A tryptophan in a loop, just past the end of a short strand, was the most distinctive residue at this site on a heterokaryon incompatibility domain-containing protein from Monosporascus. The binder was a helical miniprotein of 66 residues, and each mutant was built from and compared with the best design up to that point, the current lead. All structures and effects on binding were computed rather than measured, and may be mistaken.

Target sequence: MPQGFQHVPLKLDRGIRVLDLLPSRKRGAPLQCKTREVRLGGRKVRYEALSYVWGARTGDCPIVCNDQELLVTPSCRDALIQLRRSFRIRTLWIDAICIDQSDSGAPERNEQVMLMGLIYHNATRVWKIISMLTKAGRSS

Starting binder: SEEELLKKQIKSFSKFIKEIAEEIKKLYKEFKSFDEEDIIEYAKKHDTEETHILIRFLDQLKKIFN

The predicted pose of the binder on its target:
């Protein structure tokens, strides 16, 4: 049975995952990212948090995360495309990706959810993105 | 000192959680029955950083209790 996407378990006291969104000059290029563990509140830890509101659009869009296929919603994919830089990595925290959503990850997930307030508080910026539901006529 | 910086972060975190907790109680009772359209409309009407963060937190809580 092929394995789906899996995170490396967190090991640090108050560790969180951040997502390094790789740059591309082409907006249509596949999204690629890598995660790494950092200590929340560490002196040189810098990331931007993505706060994303759902859309009515369903379906699974593949992205490449840690050289594995990860399925995200179309709204998440569109937000990542919007935030991807042309020449530099953007370091993000997004709950849908950075918190292990698997059943086997539930103890870790519960602790990460308890940290969400602090995670957003320590972000250098919080991006507010509302769903693309109302954007059916958005430009070509 | 590191201890003084840590105390400031804990105090700031506690204040942030206290401010969110009142909204969490109010919204969680209704959030369980919200569909995606209701959540989108709420976010549009109350388009603040705090509201967006609250929505993400409530969604994760819902997954924990289900």
């Amino acid at each position: 049975m092929p394995q789906g996407f899996q995170h490396v378990p967190l090991k640090l006291d108050r560790g969180i995952r951040v997502l390094d969104l790789l740059p591309s000059r082409k907006r249509g290029a596949p999204l690629q990212c890598k995660t790494r563990e950092v200590r929340l509140g560490g002196r040189k830890v810098r990331y931007e948090a993505l706060s994303y509101v759902w859309g009515a659009r369903t379906g699974d869009c593949p992205i490449v995360c840690n050289d594995q296929e990860l399925l995200v919603t179309p709204s998440c994919r569109d937000a990542l495309i919007q935030l991807r830089r042309s020449f530099r990595i953007r370091t993000l925290w997004i709950d849908a990706i950075c918190i292990d959503q698997s059943d086997s990850g539930a103890p870790e997930r519960n602790e990460q959810v308890m940290l969400m307030g602090l995670i957003y508080h320590n972000a250098t910026r919080v991006w507010k993105i509302i769903s693309m539901l109302t954007k059916a006529g958005r430009s070509s | 000192s590191e201890e003084e910086l840590l105390k400031k972060q804990i105090k700031s975190f506690s204040k942030f959680i206290k401010e969110i907790a009142e909204e969490i109680k109010k919204l969680y009772k209704e959030f369980k029955s919200f569909d995606e359209e209701d959540i989108i409309e709420y976010a549009k009407k109350h388009d603040t950083e705090e509201t967006h963060i609250l929505i993400r937190f409530l969604d994760q809580l819902k997954k924990i209790f289900n």

The first mutant combined K44->G in binder helix 3 with E49->R in helix 4. The starting design had no reliable placement on the target, so neither old residue had assignable contacts. Carrying both substitutions, the binder formed a predicted interaction that roughly matched that of the start. It still lacked a settled position, and the starting design remained the current lead.

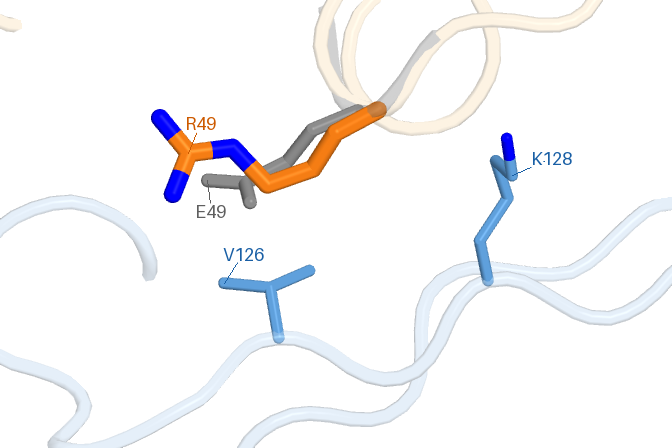
E49->R near target V126 and K128, with the old side chain in gray, the new one in orange and target residues in blue. The close-ups each come from a single predicted structure, whose polar contacts are dashed; the text follows the consensus of the predictions, so the two can differ.

Next came I17->F, in a binder loop whose contacts were likewise undefined. What it did to predicted binding was strengthen it greatly, and this mutant became the current lead. The binder now had a defined placement, yet F17 made no consistent contact with the target. The larger ring may have stabilized the binder's own fold, but the contacts did not explain the gain.

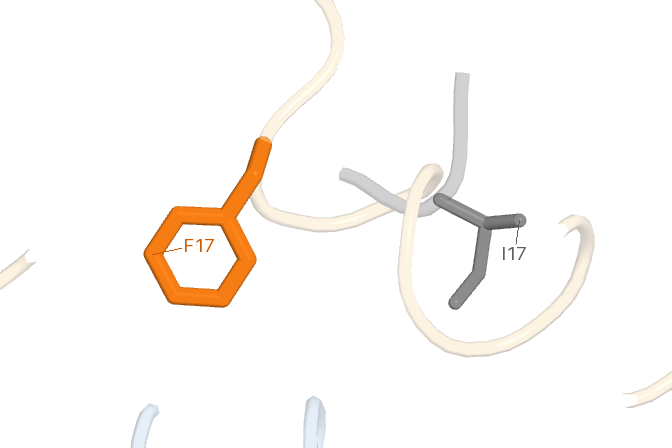
I17->F, with the old binder laid onto the new pose and no target residue close enough to draw.

I53->L and I55->S altered binder helix 4, where I53 rested against target Y120 and V126, and I55 grazed target V53. Introduced together, they gave a modelled affinity that was severely compromised. The binder could no longer be placed reliably. Leucine branches differently from isoleucine, and serine gives up most of its nonpolar surface, so either could have spoiled the helix's fit.

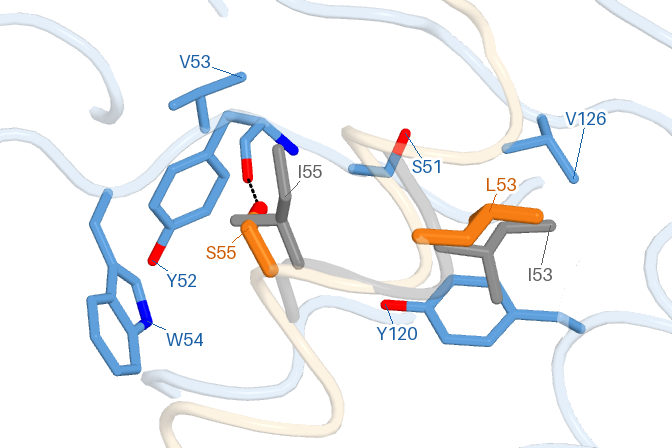
I53->L and I55->S among target S51, Y52, V53, W54, Y120 and V126.

F16->Y and E36->D were examined together. In binder helix 1, F16 lay on target G117, L118 and H121, while E36 in helix 3 only brushed target W54 and R57. Predicted binding was enhanced, and both substitutions were carried forward. Y16 kept the same partners, D36 packed against target G55 and R57 and formed a salt bridge with R57, and binder R56 came to rest on target W54. The shorter acid plausibly positioned its charge better, although the tyrosine's share could not be separated.

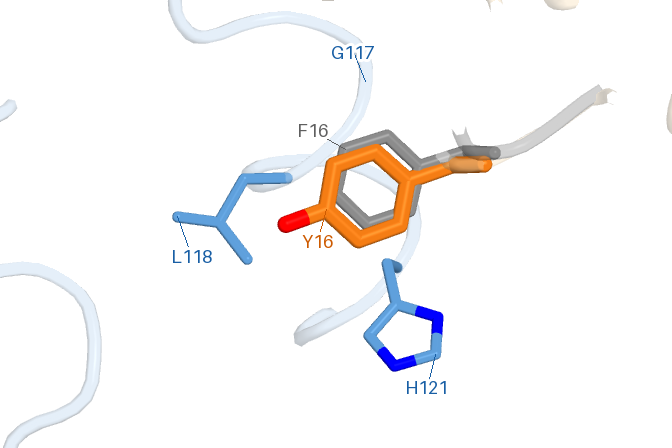
F16->Y beside target G117, L118 and H121.

Q60->V and K63->I replaced polar residues in binder helix 4. Q60 had hydrogen-bonded to target D95 and packed against D95, V113 and M116, while K63 had hydrogen-bonded to target Q101. The computed effect was unfavorable for binding. V60 kept the packing partners and I63 just reached target Q101, but neither side chain could hydrogen-bond. Binder F13 gained contact with target M116, while binder I40, R56 and I64 lost packing. The missing polar bonds were a possible cause.

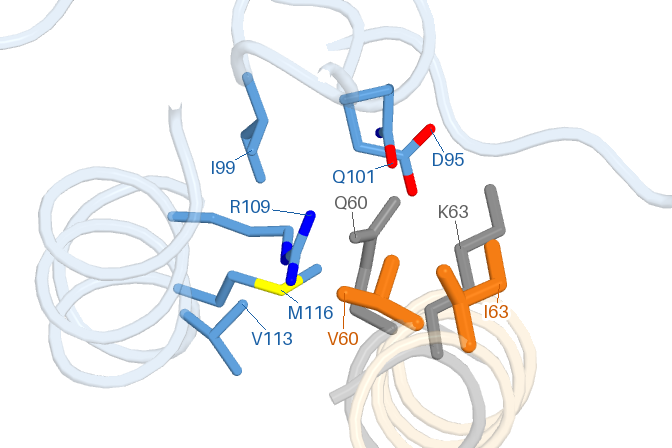
Q60->V and K63->I with target D95, Q101, V113 and M116 among the residues drawn.

Another mutant paired E37->K with T48->S. Binder E37 had no lasting target contact, and T48, in a loop, skimmed target K128. With these substitutions, the modelled interaction was about as strong as that of the current lead, which was retained. K37 found no partner and S48 still skimmed K128, though binder I40 slipped off target V53. Both edited positions seemed peripheral, with 37 tolerating even a charge reversal.

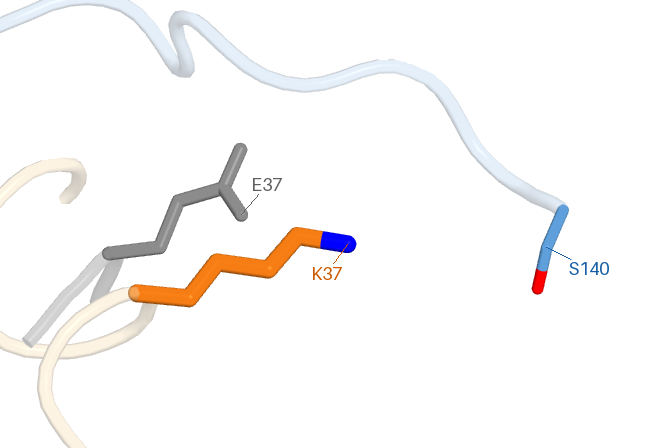
E37->K shown with target S140.

D36->Y and A43->L both fell in binder helix 3, where D36 held the salt bridge to target R57 and A43 sat against target V53. The pair weakened predicted binding drastically, and no dependable placement remained. Tyrosine removed the charge facing the arginine, and leucine added bulk where perhaps only a methyl group fitted. Either or both could have been responsible.

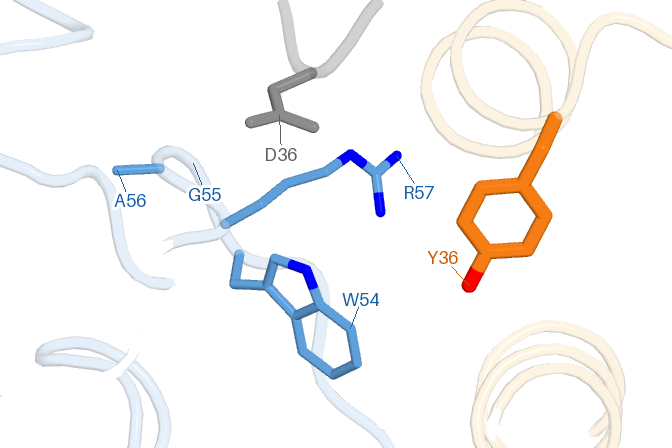
D36->Y laid onto the earlier design's pose, near target W54, G55, A56 and R57.

I40->V trimmed another helix 3 residue that leaned on target V53. It gave an expected affinity that was essentially conserved, and it was not adopted. V40 still reached V53, and binder I39 and D59 picked up contact with target W54. Isoleucine's extra carbon apparently contributed little here.

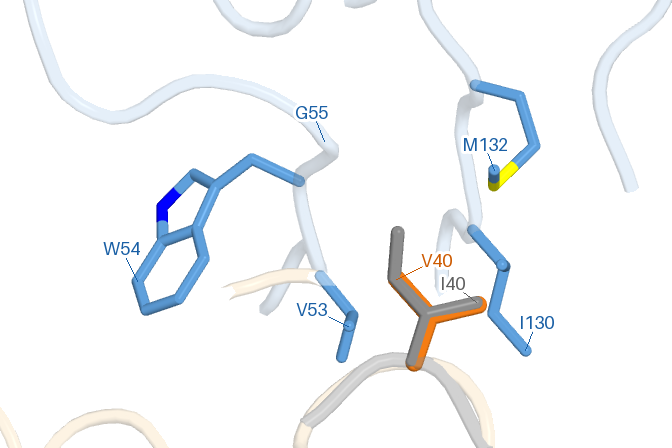
I40->V near target V53, W54, G55, I130 and M132.

I53->P changed a binder residue that packed against target Y120 and V126 and made a backbone hydrogen bond to target S51. Modelled binding was sharply diminished by it, and the complex lost its defined arrangement. Proline lacks an amide hydrogen and tends to distort helices, so it probably disturbed both the backbone and the packing of helix 4.

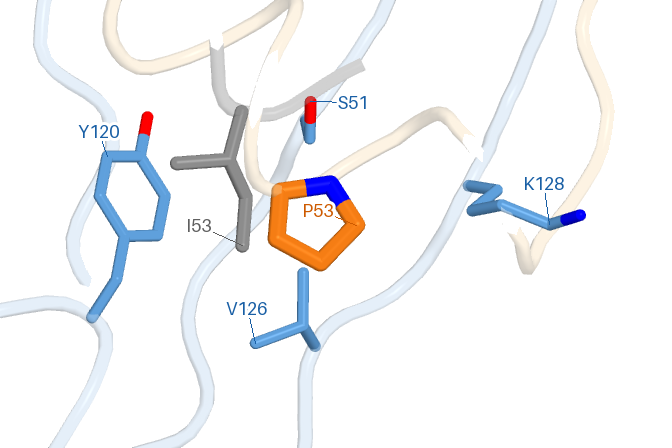
I53->P laid onto the earlier design's pose, with target S51, Y120, V126 and K128.

L5->V shortened a side chain in binder helix 1 that made only glancing contact with target N110. Its predicted effect was about neutral, leaving the current lead in place. V5 had no persistent target contact, and binder I40 again left target V53, suggesting that neither contact mattered much.

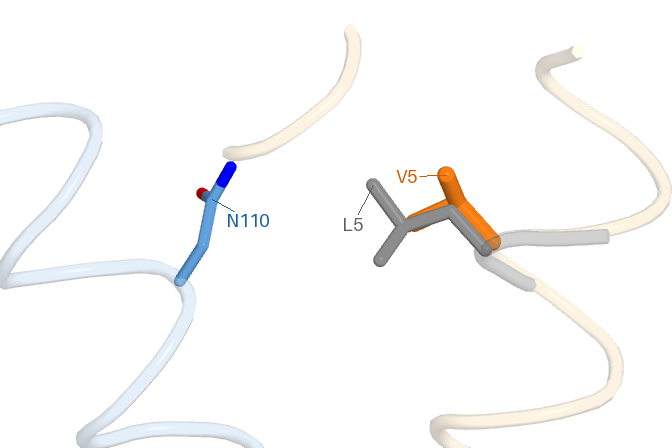
L5->V beside target N110.

E37->D returned to a helix 3 position with no regular partner on the target. Carrying it, the binder formed a computed interaction on a par with that of the current lead, so E37 stayed. D37 was equally unengaged, which probably explained the indifference. Binder K8 lost its packing on target M114 at no evident cost.

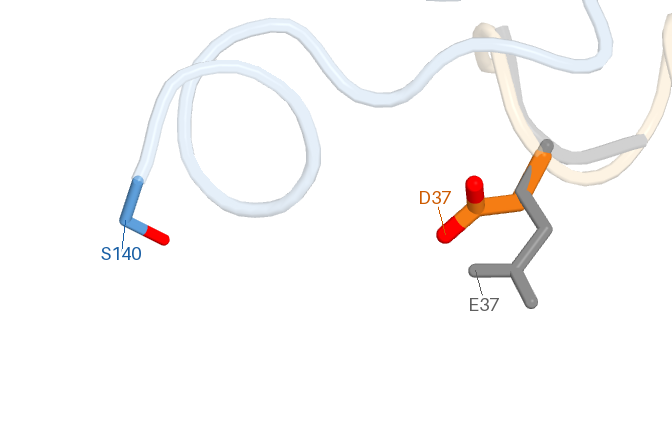
E37->D shown with target S140.

K44->Q removed a positive charge from binder helix 3, where the lysine lightly touched target I130. It left predicted binding much as it was and was not kept. Glutamine touched I130 just as lightly, so the charge appeared unimportant at this edge of the interface.

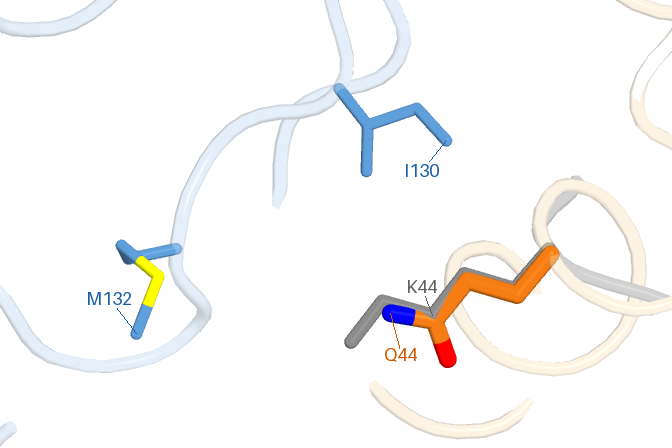
K44->Q near target I130 and M132.

H52->F exchanged rings in binder helix 4. The histidine had lain against target K128 and I130, with a backbone hydrogen bond to target S51. The substitution gave an improved predicted affinity and joined the current lead. F52 retained those contacts and added packing on target S51, V53 and I129. A larger, less polar ring probably covered these strands better. Elsewhere, binder D36 hydrogen-bonded to target W54, and both D36 and I39 packed against it. Binder I40 left target V53, and binder D47 and K63 lost their hydrogen bonds to target K128 and Q101, respectively.

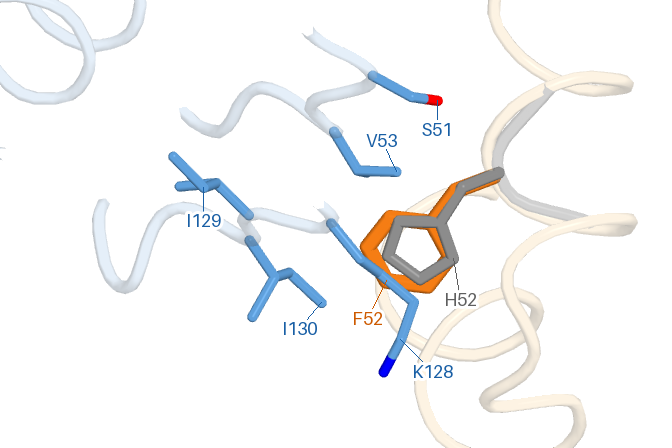
H52->F among target S51, V53, K128, I129 and I130.

I53->P was then examined in this new background, where the isoleucine still contacted target S51, Y120 and V126. Computed binding was greatly diminished. This time the complex stayed defined, showing that P53 kept Y120 but lost V126 and the backbone bond to S51. Binder D36, E49 and F52 also lost some packing, although Q60 gained a hydrogen bond to target Q101. The damage seemed to spread from the proline to its neighbors.

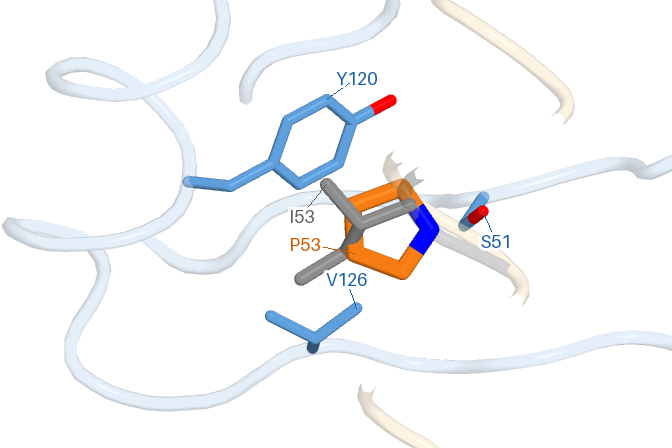
I53->P with target S51, Y120 and V126.

Y16->K came together with I53->V. Binder Y16 had covered target G117, L118 and H121, and I53 had its usual contacts with target S51, Y120 and V126. The modelled effect was strongly unfavorable. K16 made no stable contact, the new valine kept only Y120, and binder Q9 lost its hydrogen bonds to the target backbone. A flexible, charged lysine probably could not replace a flat ring over glycine, and valine may have been too short, but their effects were not separable.

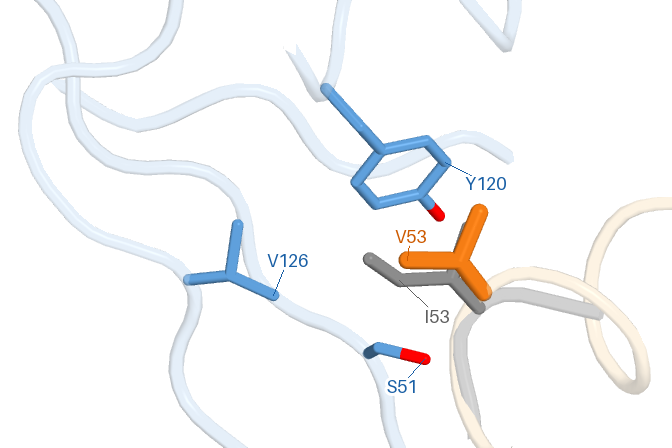
I53->V with target S51, Y120 and V126.

Q9->E and F57->W altered binder helices 1 and 4. Q9 had hydrogen-bonded to the backbone of target N110 and M114 and packed against V113 and M114, while F57 rested on target V113 and M116. With both substitutions, the predicted interaction was far weaker than that of the current lead. E9 kept only its packing on M114 and W57 only that on M116, although binder K63 regained its bond to target Q101. Glutamate cannot donate hydrogen bonds to backbone carbonyls and is costly to bury, and tryptophan may have been too bulky. Either could explain the loss.

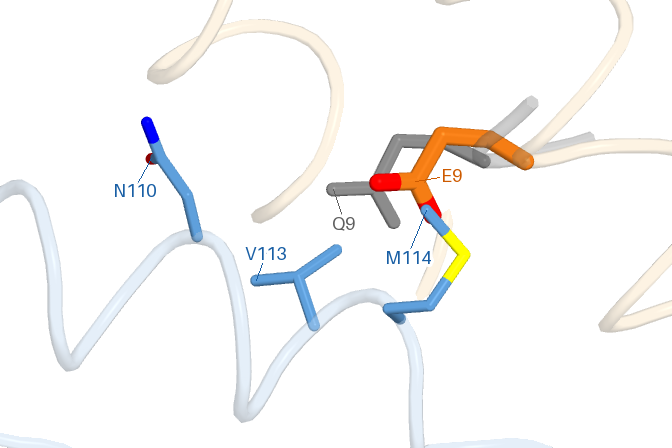
Q9->E beside target N110, V113 and M114.

F52->Y added a hydroxyl to the binder ring that spanned target S51, V53, K128, I129 and I130. It left expected binding about the same, and the current lead kept F52. Tyrosine reproduced the phenylalanine's contacts, while binder Q60 stopped packing against target D95. The six-membered ring seemed to be what counted.

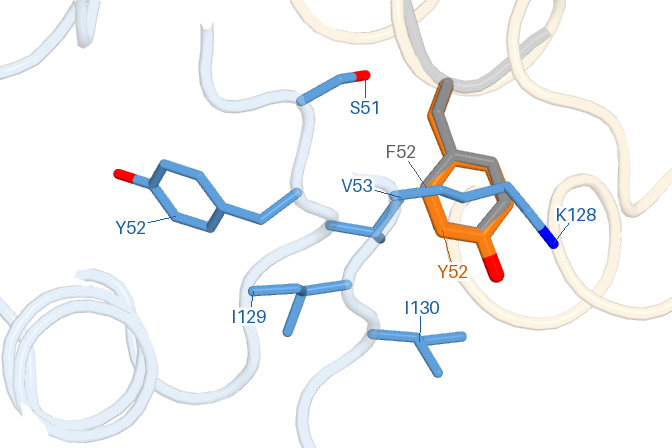
F52->Y among target S51, Y52, V53, K128, I129 and I130.

Q9->M was paired with I20->S. Binder Q9 had been bonded to the backbone of target N110 and M114, whereas I20, in a loop, had no sustained target contact. Together they gave an improved modelled affinity, and both were carried forward. M9 packed against target N110, V113 and M114, and S20 remained unengaged. Binder F13 gained target M116, I64 shifted from target N110 to R109, and Q60 lost its packing on target D95. The glutamine's hydrogen bonds thus appeared dispensable, making charge the likelier drawback of glutamate there. Nonpolar packing by methionine may have driven the gain, but a contribution from serine could not be excluded.

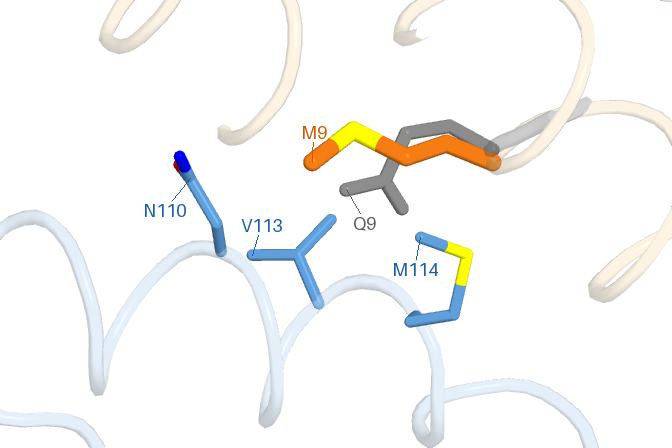
Q9->M beside target N110, V113 and M114.

K44->T was examined in binder helix 3, where the lysine by now made no consistent target contact. Predicted binding was essentially unaffected, and the substitution was not retained. T44 only grazed target I130, again suggesting a peripheral position.

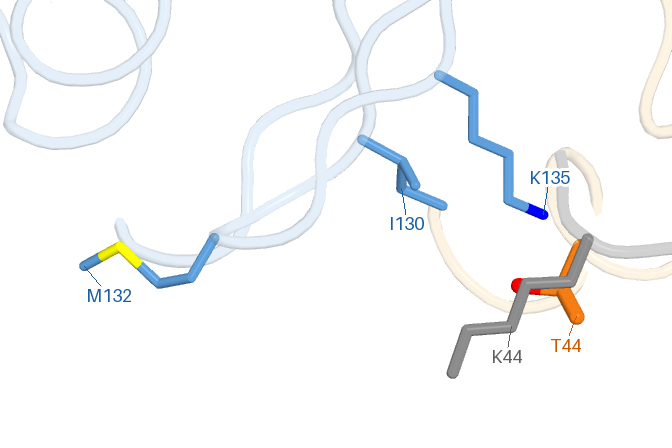
K44->T near target I130, M132 and K135.

The best design overall carried Q9->M, F16->Y, I17->F, I20->S, E36->D and H52->F. It had a confidently modelled interface and was predicted to bind far better than the start.

Final binder: SEEELLKKMIKSFSKYFKESAEEIKKLYKEFKSFDDEDIIEYAKKHDTEETFILIRFLDQLKKIFN

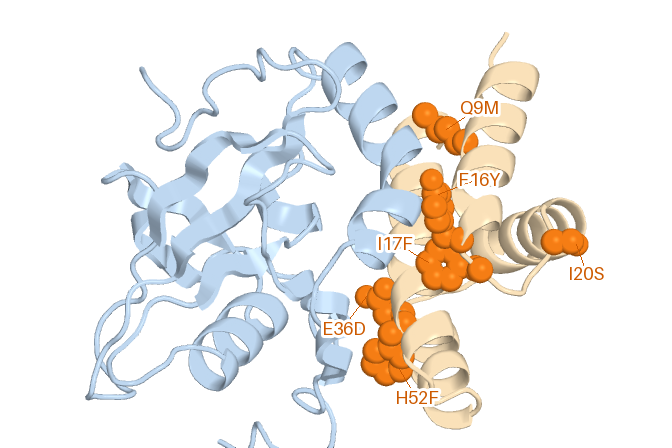
The whole final complex, with the target in pale blue, the binder in pale orange and side chains that differ from the start as orange spheres.

Against the target's strands, the predictions favored an intact binder helix 4 with phenylalanine or tyrosine at 52 and isoleucine at 53, both making backbone hydrogen bonds to target S51. Against the target's helical stretch from N110 to H121, they favored uncharged, largely nonpolar side chains: methionine at binder position 9 and an aromatic ring at 16, supported by F13, F57 and I64. Phenylalanine at binder position 17 brought the one large gain, though its contact with target G117 appeared only later.

Around this core, the favored design placed aspartate at binder position 36 to meet target W54 and R57, and set binder R56 and Q60 against target D95. Binder I39, I55, R56 and D59 surrounded target W54, and the small A43 sat on target V53. Binder positions 5, 37, 40, 44 and 48 tolerated the substitutions tried without benefit.

The clearest thing to avoid was proline at binder position 53. Paired substitutions argued, less certainly, against leucine or valine there, charge at 9 or 16, added bulk at 36, 43 or 57, serine at 55, and nonpolar replacements at 60 and 63.